# Fitting a helical minibinder to the surface of MraZ

The surface covered by this binder brings together both ends of the target chain: a strand near the N-terminus, a neighbouring arginine, and a leucine-rich helical stretch that runs into the C-terminal tail. The target is MraZ, a transcriptional regulator from Bacillota, and the binder is a three-helix protein of 73 residues.

Target sequence: MSAVIGKYPAKLDEKSRLFVPSKLRAELGDTFFVTLGVNCGHRCLTVYTAEEWKRLSDNYNAMSISQRSGATSLIFMNAAECSPDKQYRFSLTQFLLSYAGIDREVMIVGRAGQAEIWDAKEFTDFERENLTPEKLLASLEAIGL

Starting binder: QNISLAGFLSRLKELVKAAEKSGDPEEYIEQMRELMEEMIEYMKEEGLLDEEEEKELREIFRKFIEKVKRRLQ

Co-folded model of the target and the binder:
Amino acid sequence: MSAVIGKYPAKLDEKSRLFVPSKLRAELGDTFFVTLGVNCGHRCLTVYTAEEWKRLSDNYNAMSISQRSGATSLIFMNAAECSPDKQYRFSLTQFLLSYAGIDREVMIVGRAGQAEIWDAKEFTDFERENLTPEKLLASLEAIGL
Amino acid sequence: QNISLAGFLSRLKELVKAAEKSGDPEEYIEQMRELMEEMIEYMKEEGLLDEEEEKELREIFRKFIEKVKRRLQ
Repeated sequence: MSAVIGKYPAKLDEKSRLFVPSKLRAELGDTFFVTLGVNCGHRCLTVYTAEEWKRLSDNYNAMSISQRSGATSLIFMNAAECSPDKQYRFSLTQFLLSYAGIDREVMIVGRAGQAEIWDAKEFTDFERENLTPEKLLASLEAIGL
Repeated sequence: QNISLAGFLSRLKELVKAAEKSGDPEEYIEQMRELMEEMIEYMKEEGLLDEEEEKELREIFRKFIEKVKRRLQ
């Protein structure tokens, strides 16, 4: 999957469905997977393409039993397989919505090879806490130039 | 379009790698500057950056570009 840069506001409809943002439709394809995510202490959901999910699953299945326990196993146990309808709508489980604190307003965020789904207010708090010159400097230094 | 922190860092890493492998890295360096300007404008629009912080961030970005250029030489 190509690296994706952007934020895509969305809203859950009355049946708890979201539209796939038009710019992500080709990259996410007919089937993608959504599971638990955390970013800088904020709960969100992580979206994997079918290709990335297969790679993650293969790596997980090659792990020893001790490596598979705990947080790693929760990612697979709580994943939802999403297959959008002809209008590009998909739904999330109530567990995933509750975990991420998603009420109605959502932010879908692009990443390299992945996407994230956030409660919109939680994402605003995350940005306010983490999008500062000091944090950007630290992130640039971590790139290792 | 809107920019996220994760998306910014990911795209920047890709541009650095592309510049390192390119026979003509200046195109990728200019794309880095454009991406950095987009981040600054986004932060200003969201009220995340005052004038002094903007100057600080522009200097941080300028130094990063200098480091990339030195690695490519």

All structures and changes in binding described here are predicted by computation, not measured. Each round applies several swaps to the template, the best design so far. Residues numbered above 100 belong to MraZ, and the others belong to the binder unless marked as the target's.

## 1. Phe8→Tyr + Leu12→Phe + Phe64→Leu

Phe8 rests on Leu136, Leu12 grazes Leu140 and Ile143, and Phe64 lies against Leu140, Ile143 and Leu145. The variant ranks far worse and is dropped. It has no reliable pose, so the cause is uncertain, though reshaping three side chains over one hydrophobic patch may spoil the fit.

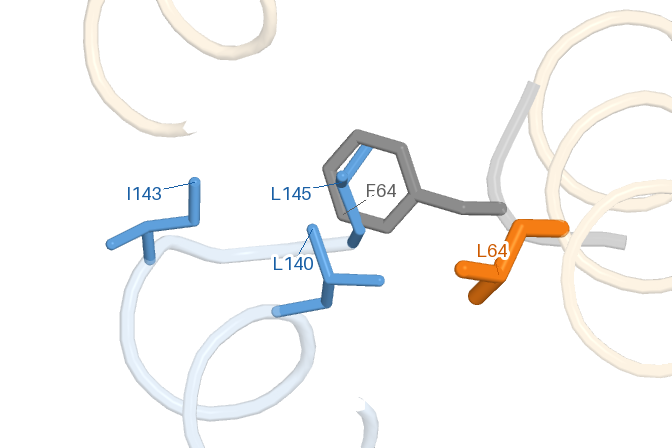
Phe64→Leu beside Leu140, Ile143 and Leu145, with the old side chain gray, the new one orange and target residues blue. In every panel, a dashed line is a polar contact in that particular model; the description keeps to bonds found in a majority of the models.

## 2. Ala6→Glu + Glu20→Lys + Leu48→Tyr

Ala6 touches Arg111, Glu20 has no steady partner, and the loop residue Leu48 meets Leu131. The calculation favors this combination, which becomes the template. Glu6 forms a salt bridge with Arg111, and Lys20 brushes the target's tail. Tyr48 hydrogen-bonds to Glu127 while lying against it, Arg128 and Leu131. Charge pairing and broader coverage probably help, but their shares cannot be separated.

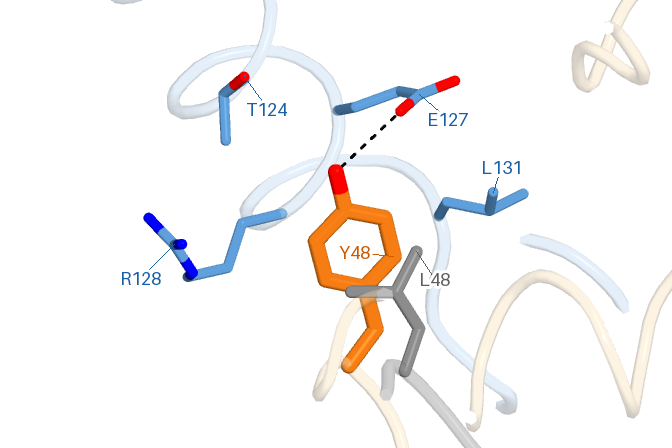
Leu48→Tyr among Thr124, Glu127, Arg128 and Leu131.

## 3. Glu6→Ala + Tyr48→Ile + Glu56→Trp

Glu6 pairs with Arg111, Tyr48 covers Glu127, Arg128 and Leu131, and Glu56 touches Pro133. The variant underperforms badly in silico, with no dependable placement, and the template stays. Alanine cannot form the salt bridge, but the starting design manages with Ala6, so the branched isoleucine or bulky tryptophan probably contributes.

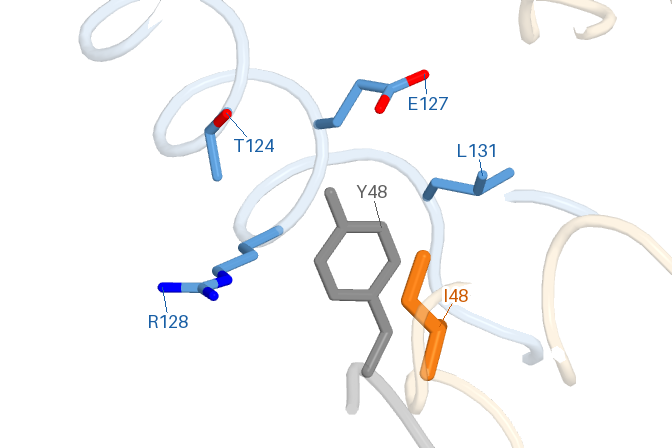
Tyr48→Ile with Thr124, Glu127, Arg128 and Leu131.

## 4. Ile3→Tyr + Glu6→Tyr + Lys13→Phe

Ile3 makes a backbone hydrogen bond to the target's Lys7, Glu6 pairs with Arg111, and Lys13 leans on Ile143. This set ranks worse and is discarded. Tyr6 and Phe13 keep the same neighbours, but the salt bridge and backbone bond disappear. Aromatic bulk appears to be a poor substitute for those polar links.

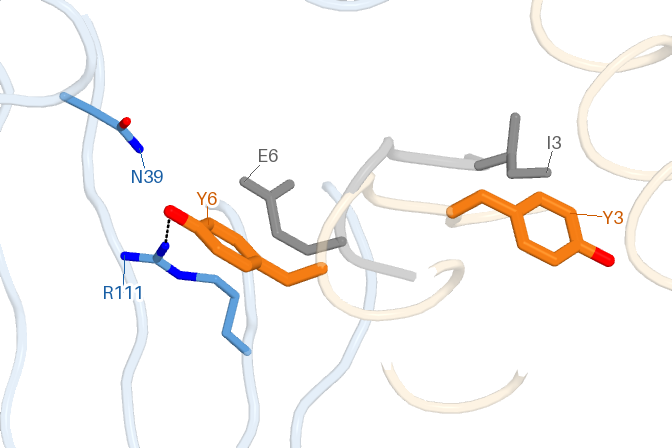
Glu6→Tyr and Ile3→Tyr with the target's Asn39 and Arg111.

## 5. Leu9→Phe + Tyr42→Arg

Leu9 contacts Ser139, while Tyr42, in helix 2, lies on Leu131 and hydrogen-bonds to Glu127 and the target's Lys7. The pair is strongly disfavored and is not kept. No trustworthy pose emerges. Arginine may suffer from lacking a ring and bringing positive charge near a lysine, though Phe9 could also be responsible.

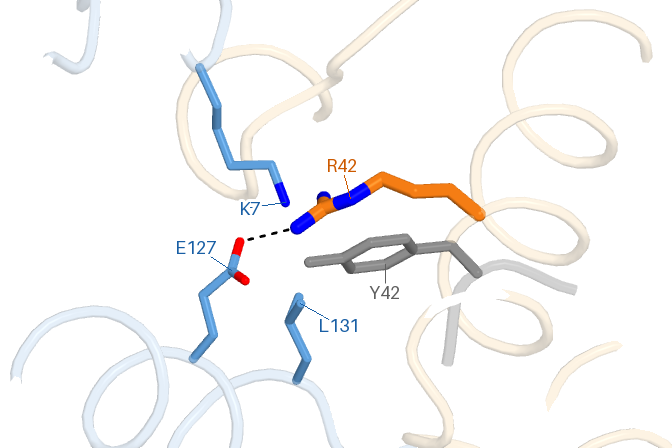
Tyr42→Arg near the target's Lys7, Glu127 and Leu131.

## 6. Asn2→Ser + Lys13→Thr

Asn2 sits against the target's Lys7, and Lys13 against Ile143. The ranking is essentially unchanged, so the template stands. Both shorter side chains only skim their partners, and Phe64 loses touch with Ile143, suggesting that these contacts matter little.

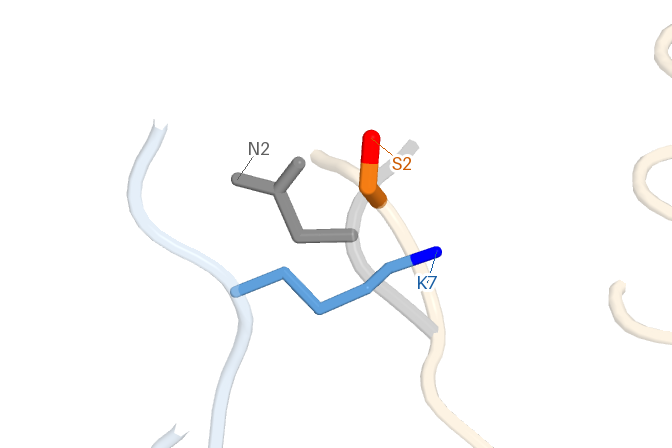
Asn2→Ser next to the target's Lys7.

## 7. Leu9→Tyr + Ser10→Asn + Leu57→His

Leu9 meets Ser139, Ser10 grazes the target's Ile5, and Leu57, in helix 3, covers Pro133 and Leu136. The result ranks far worse and is set aside. Tyr9 reaches Leu136 and His57 hydrogen-bonds to the Leu131 backbone, but Phe8 leaves Leu136, and Met39 and Tyr42 leave Leu131. The new contacts seem to displace more valuable hydrophobic packing.

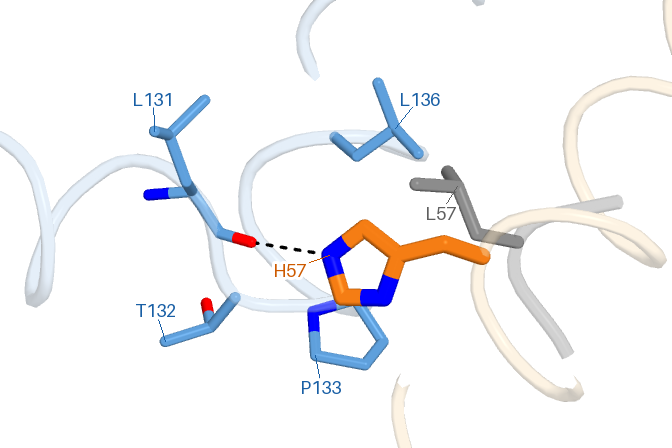
Leu57→His beside Leu131, Thr132, Pro133 and Leu136.

## 8. Ser4→Thr + Val16→Ile + Ala18→Lys

Ser4 touches the target's Lys7, Val16 touches Leu145, and Ala18 has no lasting contact. This variant outperforms the template in silico and replaces it. Thr4 now spans the target's Gly6 and Lys7, Ile16 stays on Leu145, and Lys18 remains off the interface. An extra carbon at each of two existing contacts plausibly improves the fit, although no swap is isolated.

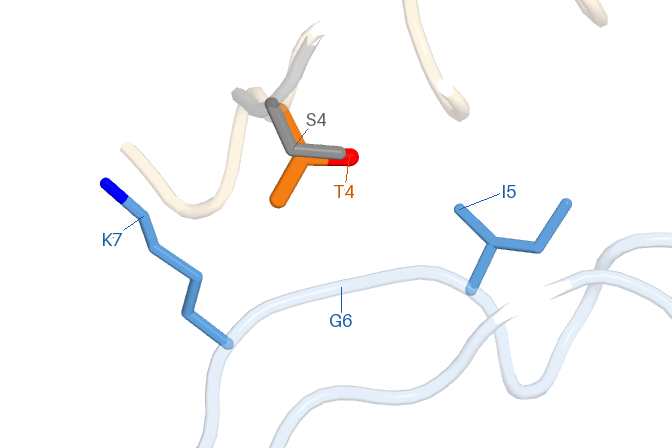
Ser4→Thr along the target's Ile5, Gly6 and Lys7.

## 9. Leu5→His + Phe64→Ser + Arg71→Tyr

Leu5 contacts Leu131 and Leu136, Phe64 contacts Leu140 and Leu145, and Arg71 hydrogen-bonds to the Leu145 backbone. The calculation shows no clear preference, and the template is retained. His5 hydrogen-bonds to Ser139 and the Asn130 backbone, and Tyr71 to the Gly144 backbone. These gains may offset the loss of Leu140 packing at position 64 and of backbone bonds from Ile3 and Gly47.

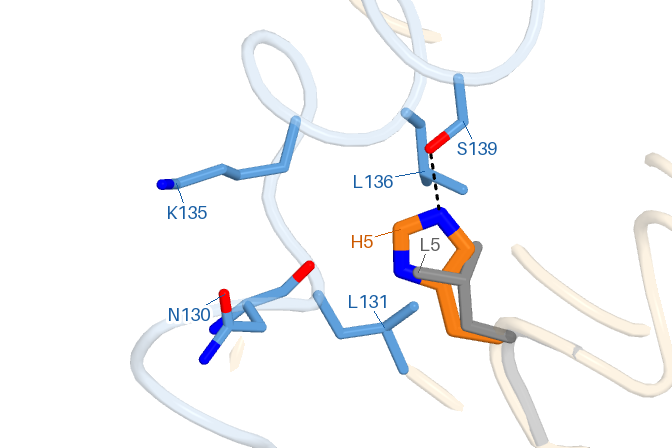
Leu5→His among Asn130, Leu131, Lys135, Leu136 and Ser139.

## 10. Ile3→Met + Tyr48→Phe + Lys63→Asn

Ile3 bonds through its backbone to the target's Lys7, Tyr48 hydrogen-bonds to Glu127, and Lys63 has no steady partner. The variant ranks about level and is not adopted. Met3 preserves the backbone bond, while Phe48 keeps the ring's packing without the bond to Glu127. The ring therefore seems more important than its hydroxyl.

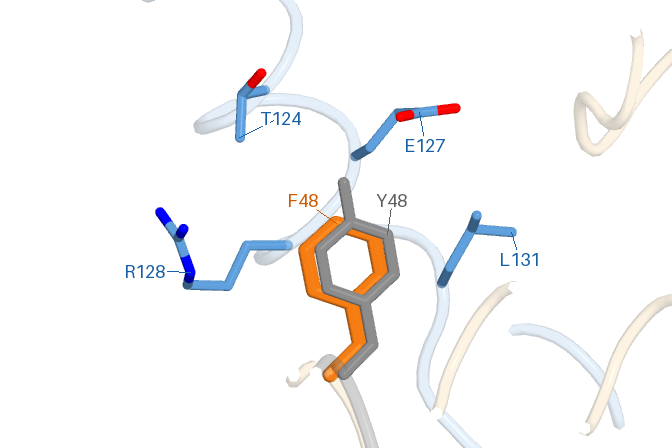
Tyr48→Phe against Thr124, Glu127, Arg128 and Leu131.

## 11. Asn2→Gly + Tyr48→Phe + Phe64→Met

Asn2 hydrogen-bonds to the backbone of the target's Lys7, Tyr48 bonds to Glu127, and Phe64 covers Leu140 and Leu145. This round's variant ranks worse, leaving the template in place. Both hydrogen bonds vanish, and although Met64 reaches both leucines, Val68 slips off Leu145. Since Phe48 is tolerated in round 10, suspicion falls on the flexible Gly2, on Met64, or on the combination.

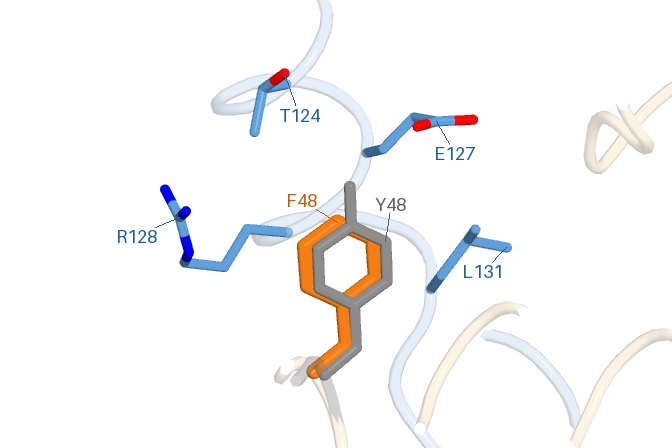
Tyr48→Phe in this variant, with Thr124, Glu127, Arg128 and Leu131.

## 12. Ser10→Val + Glu46→Met

Ser10 makes glancing contact with the target's Ser2 and Ile5, as Glu46 does with Arg128. The pair ranks better and is carried forward. Val10 settles against the target's Ile5, whereas Met46 only brushes Glu127 and Arg128. The nonpolar match at position 10 is a likely contributor, but removing a negative charge near Glu127 may also help.

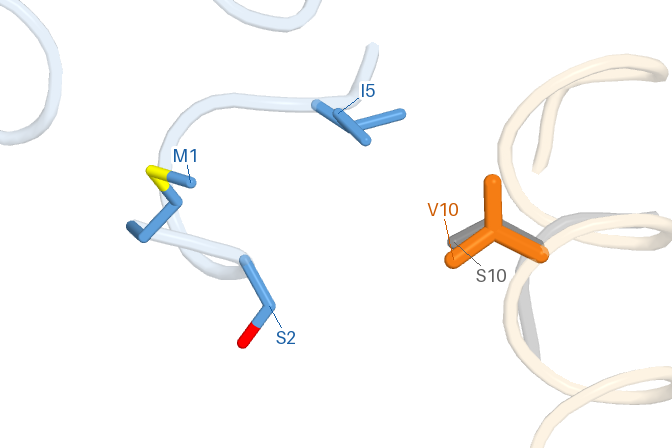
Ser10→Val beside the target's Met1, Ser2 and Ile5.

## 13. Ile29→Val + Glu56→Met

Ile29 has no regular contact with MraZ, and Glu56 rests on Pro133. The ranking hardly moves, and neither swap is kept. Val29 stays off the interface and Met56 still meets the proline, a contact that apparently does not depend on charge.

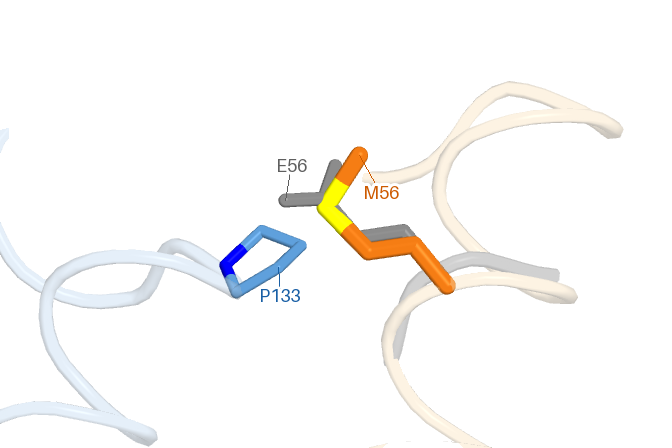
Glu56→Met next to Pro133.

## 14. Ile3→Lys + Glu6→Gln + Glu53→Val

Ile3 holds the target's Lys7 by a backbone bond, Glu6 pairs with Arg111, and Glu53 skims Pro133. The calculation disfavors the variant, so the template remains. The binder shifts, with Lys3 reaching Val109, Gln114 and Glu116, and Val53 resting on Pro133. Gln6 has no steady partner, and Thr4 leaves the target's Gly6 and Lys7. The new contacts seem not to repay the lost salt bridge and strand contacts.

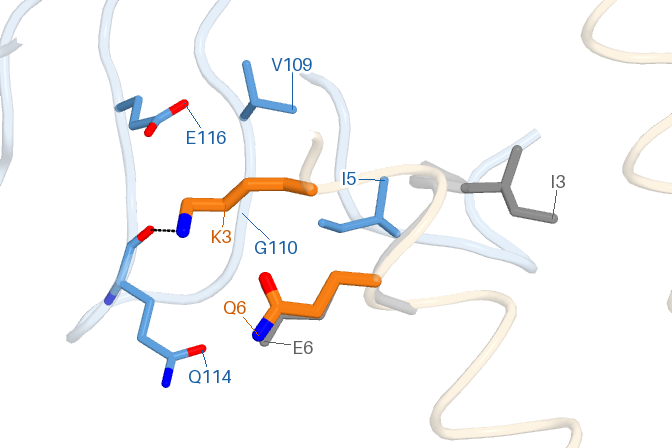
Ile3→Lys and Glu6→Gln near the target's Ile5, Val109, Gly110, Gln114 and Glu116, with the old binder laid onto the new pose.

## 15. Phe8→Val + Leu49→Phe + Glu56→Ile

Phe8 lies on Leu136, while Leu49 and Glu56 both touch Pro133. These swaps underperform in silico and are dropped. Ile56 keeps the proline contact, but neither Val8 nor Phe49 engages the target steadily. Valine is probably too short to reach, and the rigid ring may fit the loop poorly.

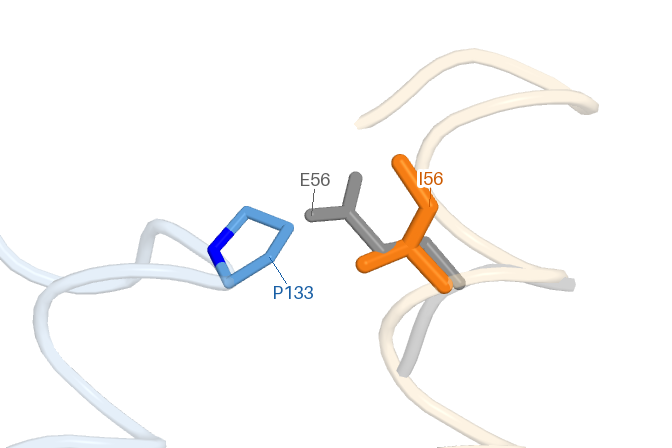
Glu56→Ile beside Pro133.

## 16. Glu6→Val + Phe8→Trp

In helix 1, Glu6 pairs with Arg111 and Phe8 contacts Leu136. The variant ranks worse and is not retained. Trp8 extends over Leu136 and Leu140, but Val6 loses Arg111. The missing salt bridge is the simplest explanation, consistent with every other replacement of Glu6, though a cost from tryptophan cannot be excluded.

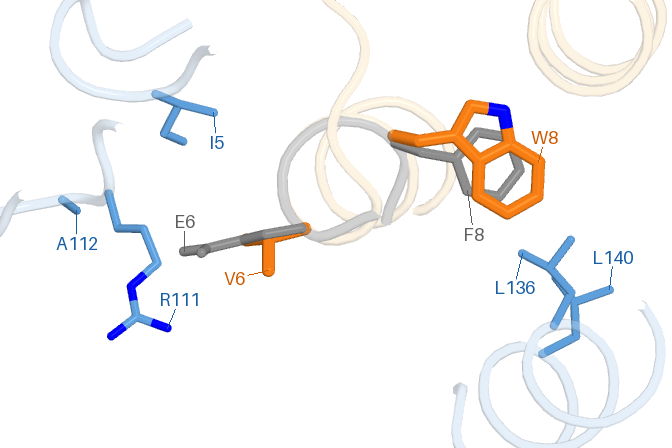
Glu6→Val and Phe8→Trp with the target's Ile5, Arg111, Ala112, Leu136 and Leu140.

## 17. Leu12→Pro + Tyr42→Asp + Phe64→Trp

Leu12 grazes Leu140 and Ile143, Tyr42 hydrogen-bonds to Glu127 and the target's Lys7, and Phe64 covers Leu140 and Leu145. The calculation heavily disfavors this set, and the template holds. Without a credible pose, the reasons are conjectural: proline may break helix 1, aspartate may repel Glu127, and tryptophan may crowd the leucines.

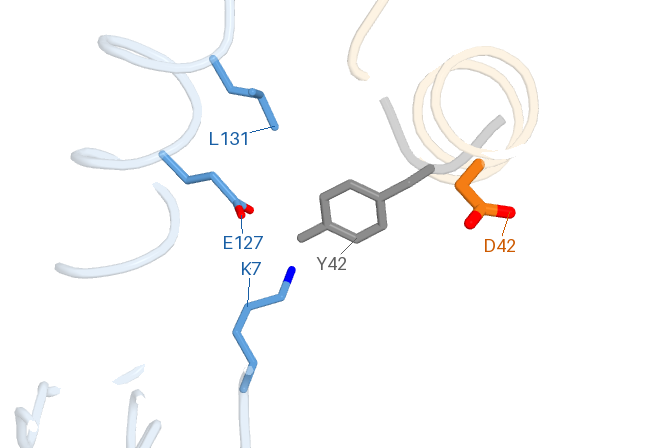
Tyr42→Asp near the target's Lys7, Glu127 and Leu131, with the variant laid onto the template's pose.

## What MraZ asks of a binder

The best design is the template from round 12, which ranks far better than the start and has a confidently predicted interface. It carries Ser4→Thr + Ala6→Glu + Ser10→Val + Val16→Ile + Ala18→Lys + Glu20→Lys + Glu46→Met + Leu48→Tyr.

Final binder: QNITLEGFLVRLKELIKKAKKSGDPEEYIEQMRELMEEMIEYMKEMGYLDEEEEKELREIFRKFIEKVKRRLQ

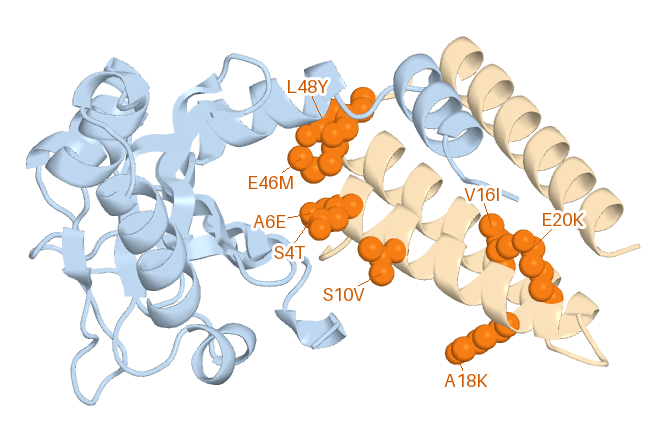
The final complex, with MraZ pale blue, the binder pale orange and side chains that differ from the start as orange spheres.

The predictions favor a continuous hydrophobic face against the target's C-terminal stretch. Leu5, Phe8, Met39 and Met43 cover the patch formed by Leu131 and Leu136, while Leu49, Leu57 and Ile60 surround Pro133. Phe61 and Phe64 meet Leu140, and Ile16 and Val68 meet Leu145.

Around that face, they favor glutamate at position 6 opposite Arg111, tyrosine at 42 between Glu127 and the target's Lys7, and an aromatic ring at 48. Small branched side chains at 4 and 10 suit the target's N-terminal segment, and Lys20 and Arg71 offer hydrogen bonds to its tail. Because swaps come in groups, each preference is an inference.

The calculation disfavors variants that give up the salt bridge, put a charge at 42, replace Phe8, or place rings at 9 or 12. Extra contacts appear unlikely to improve predicted binding when they disturb the packing on Leu131 and Leu136.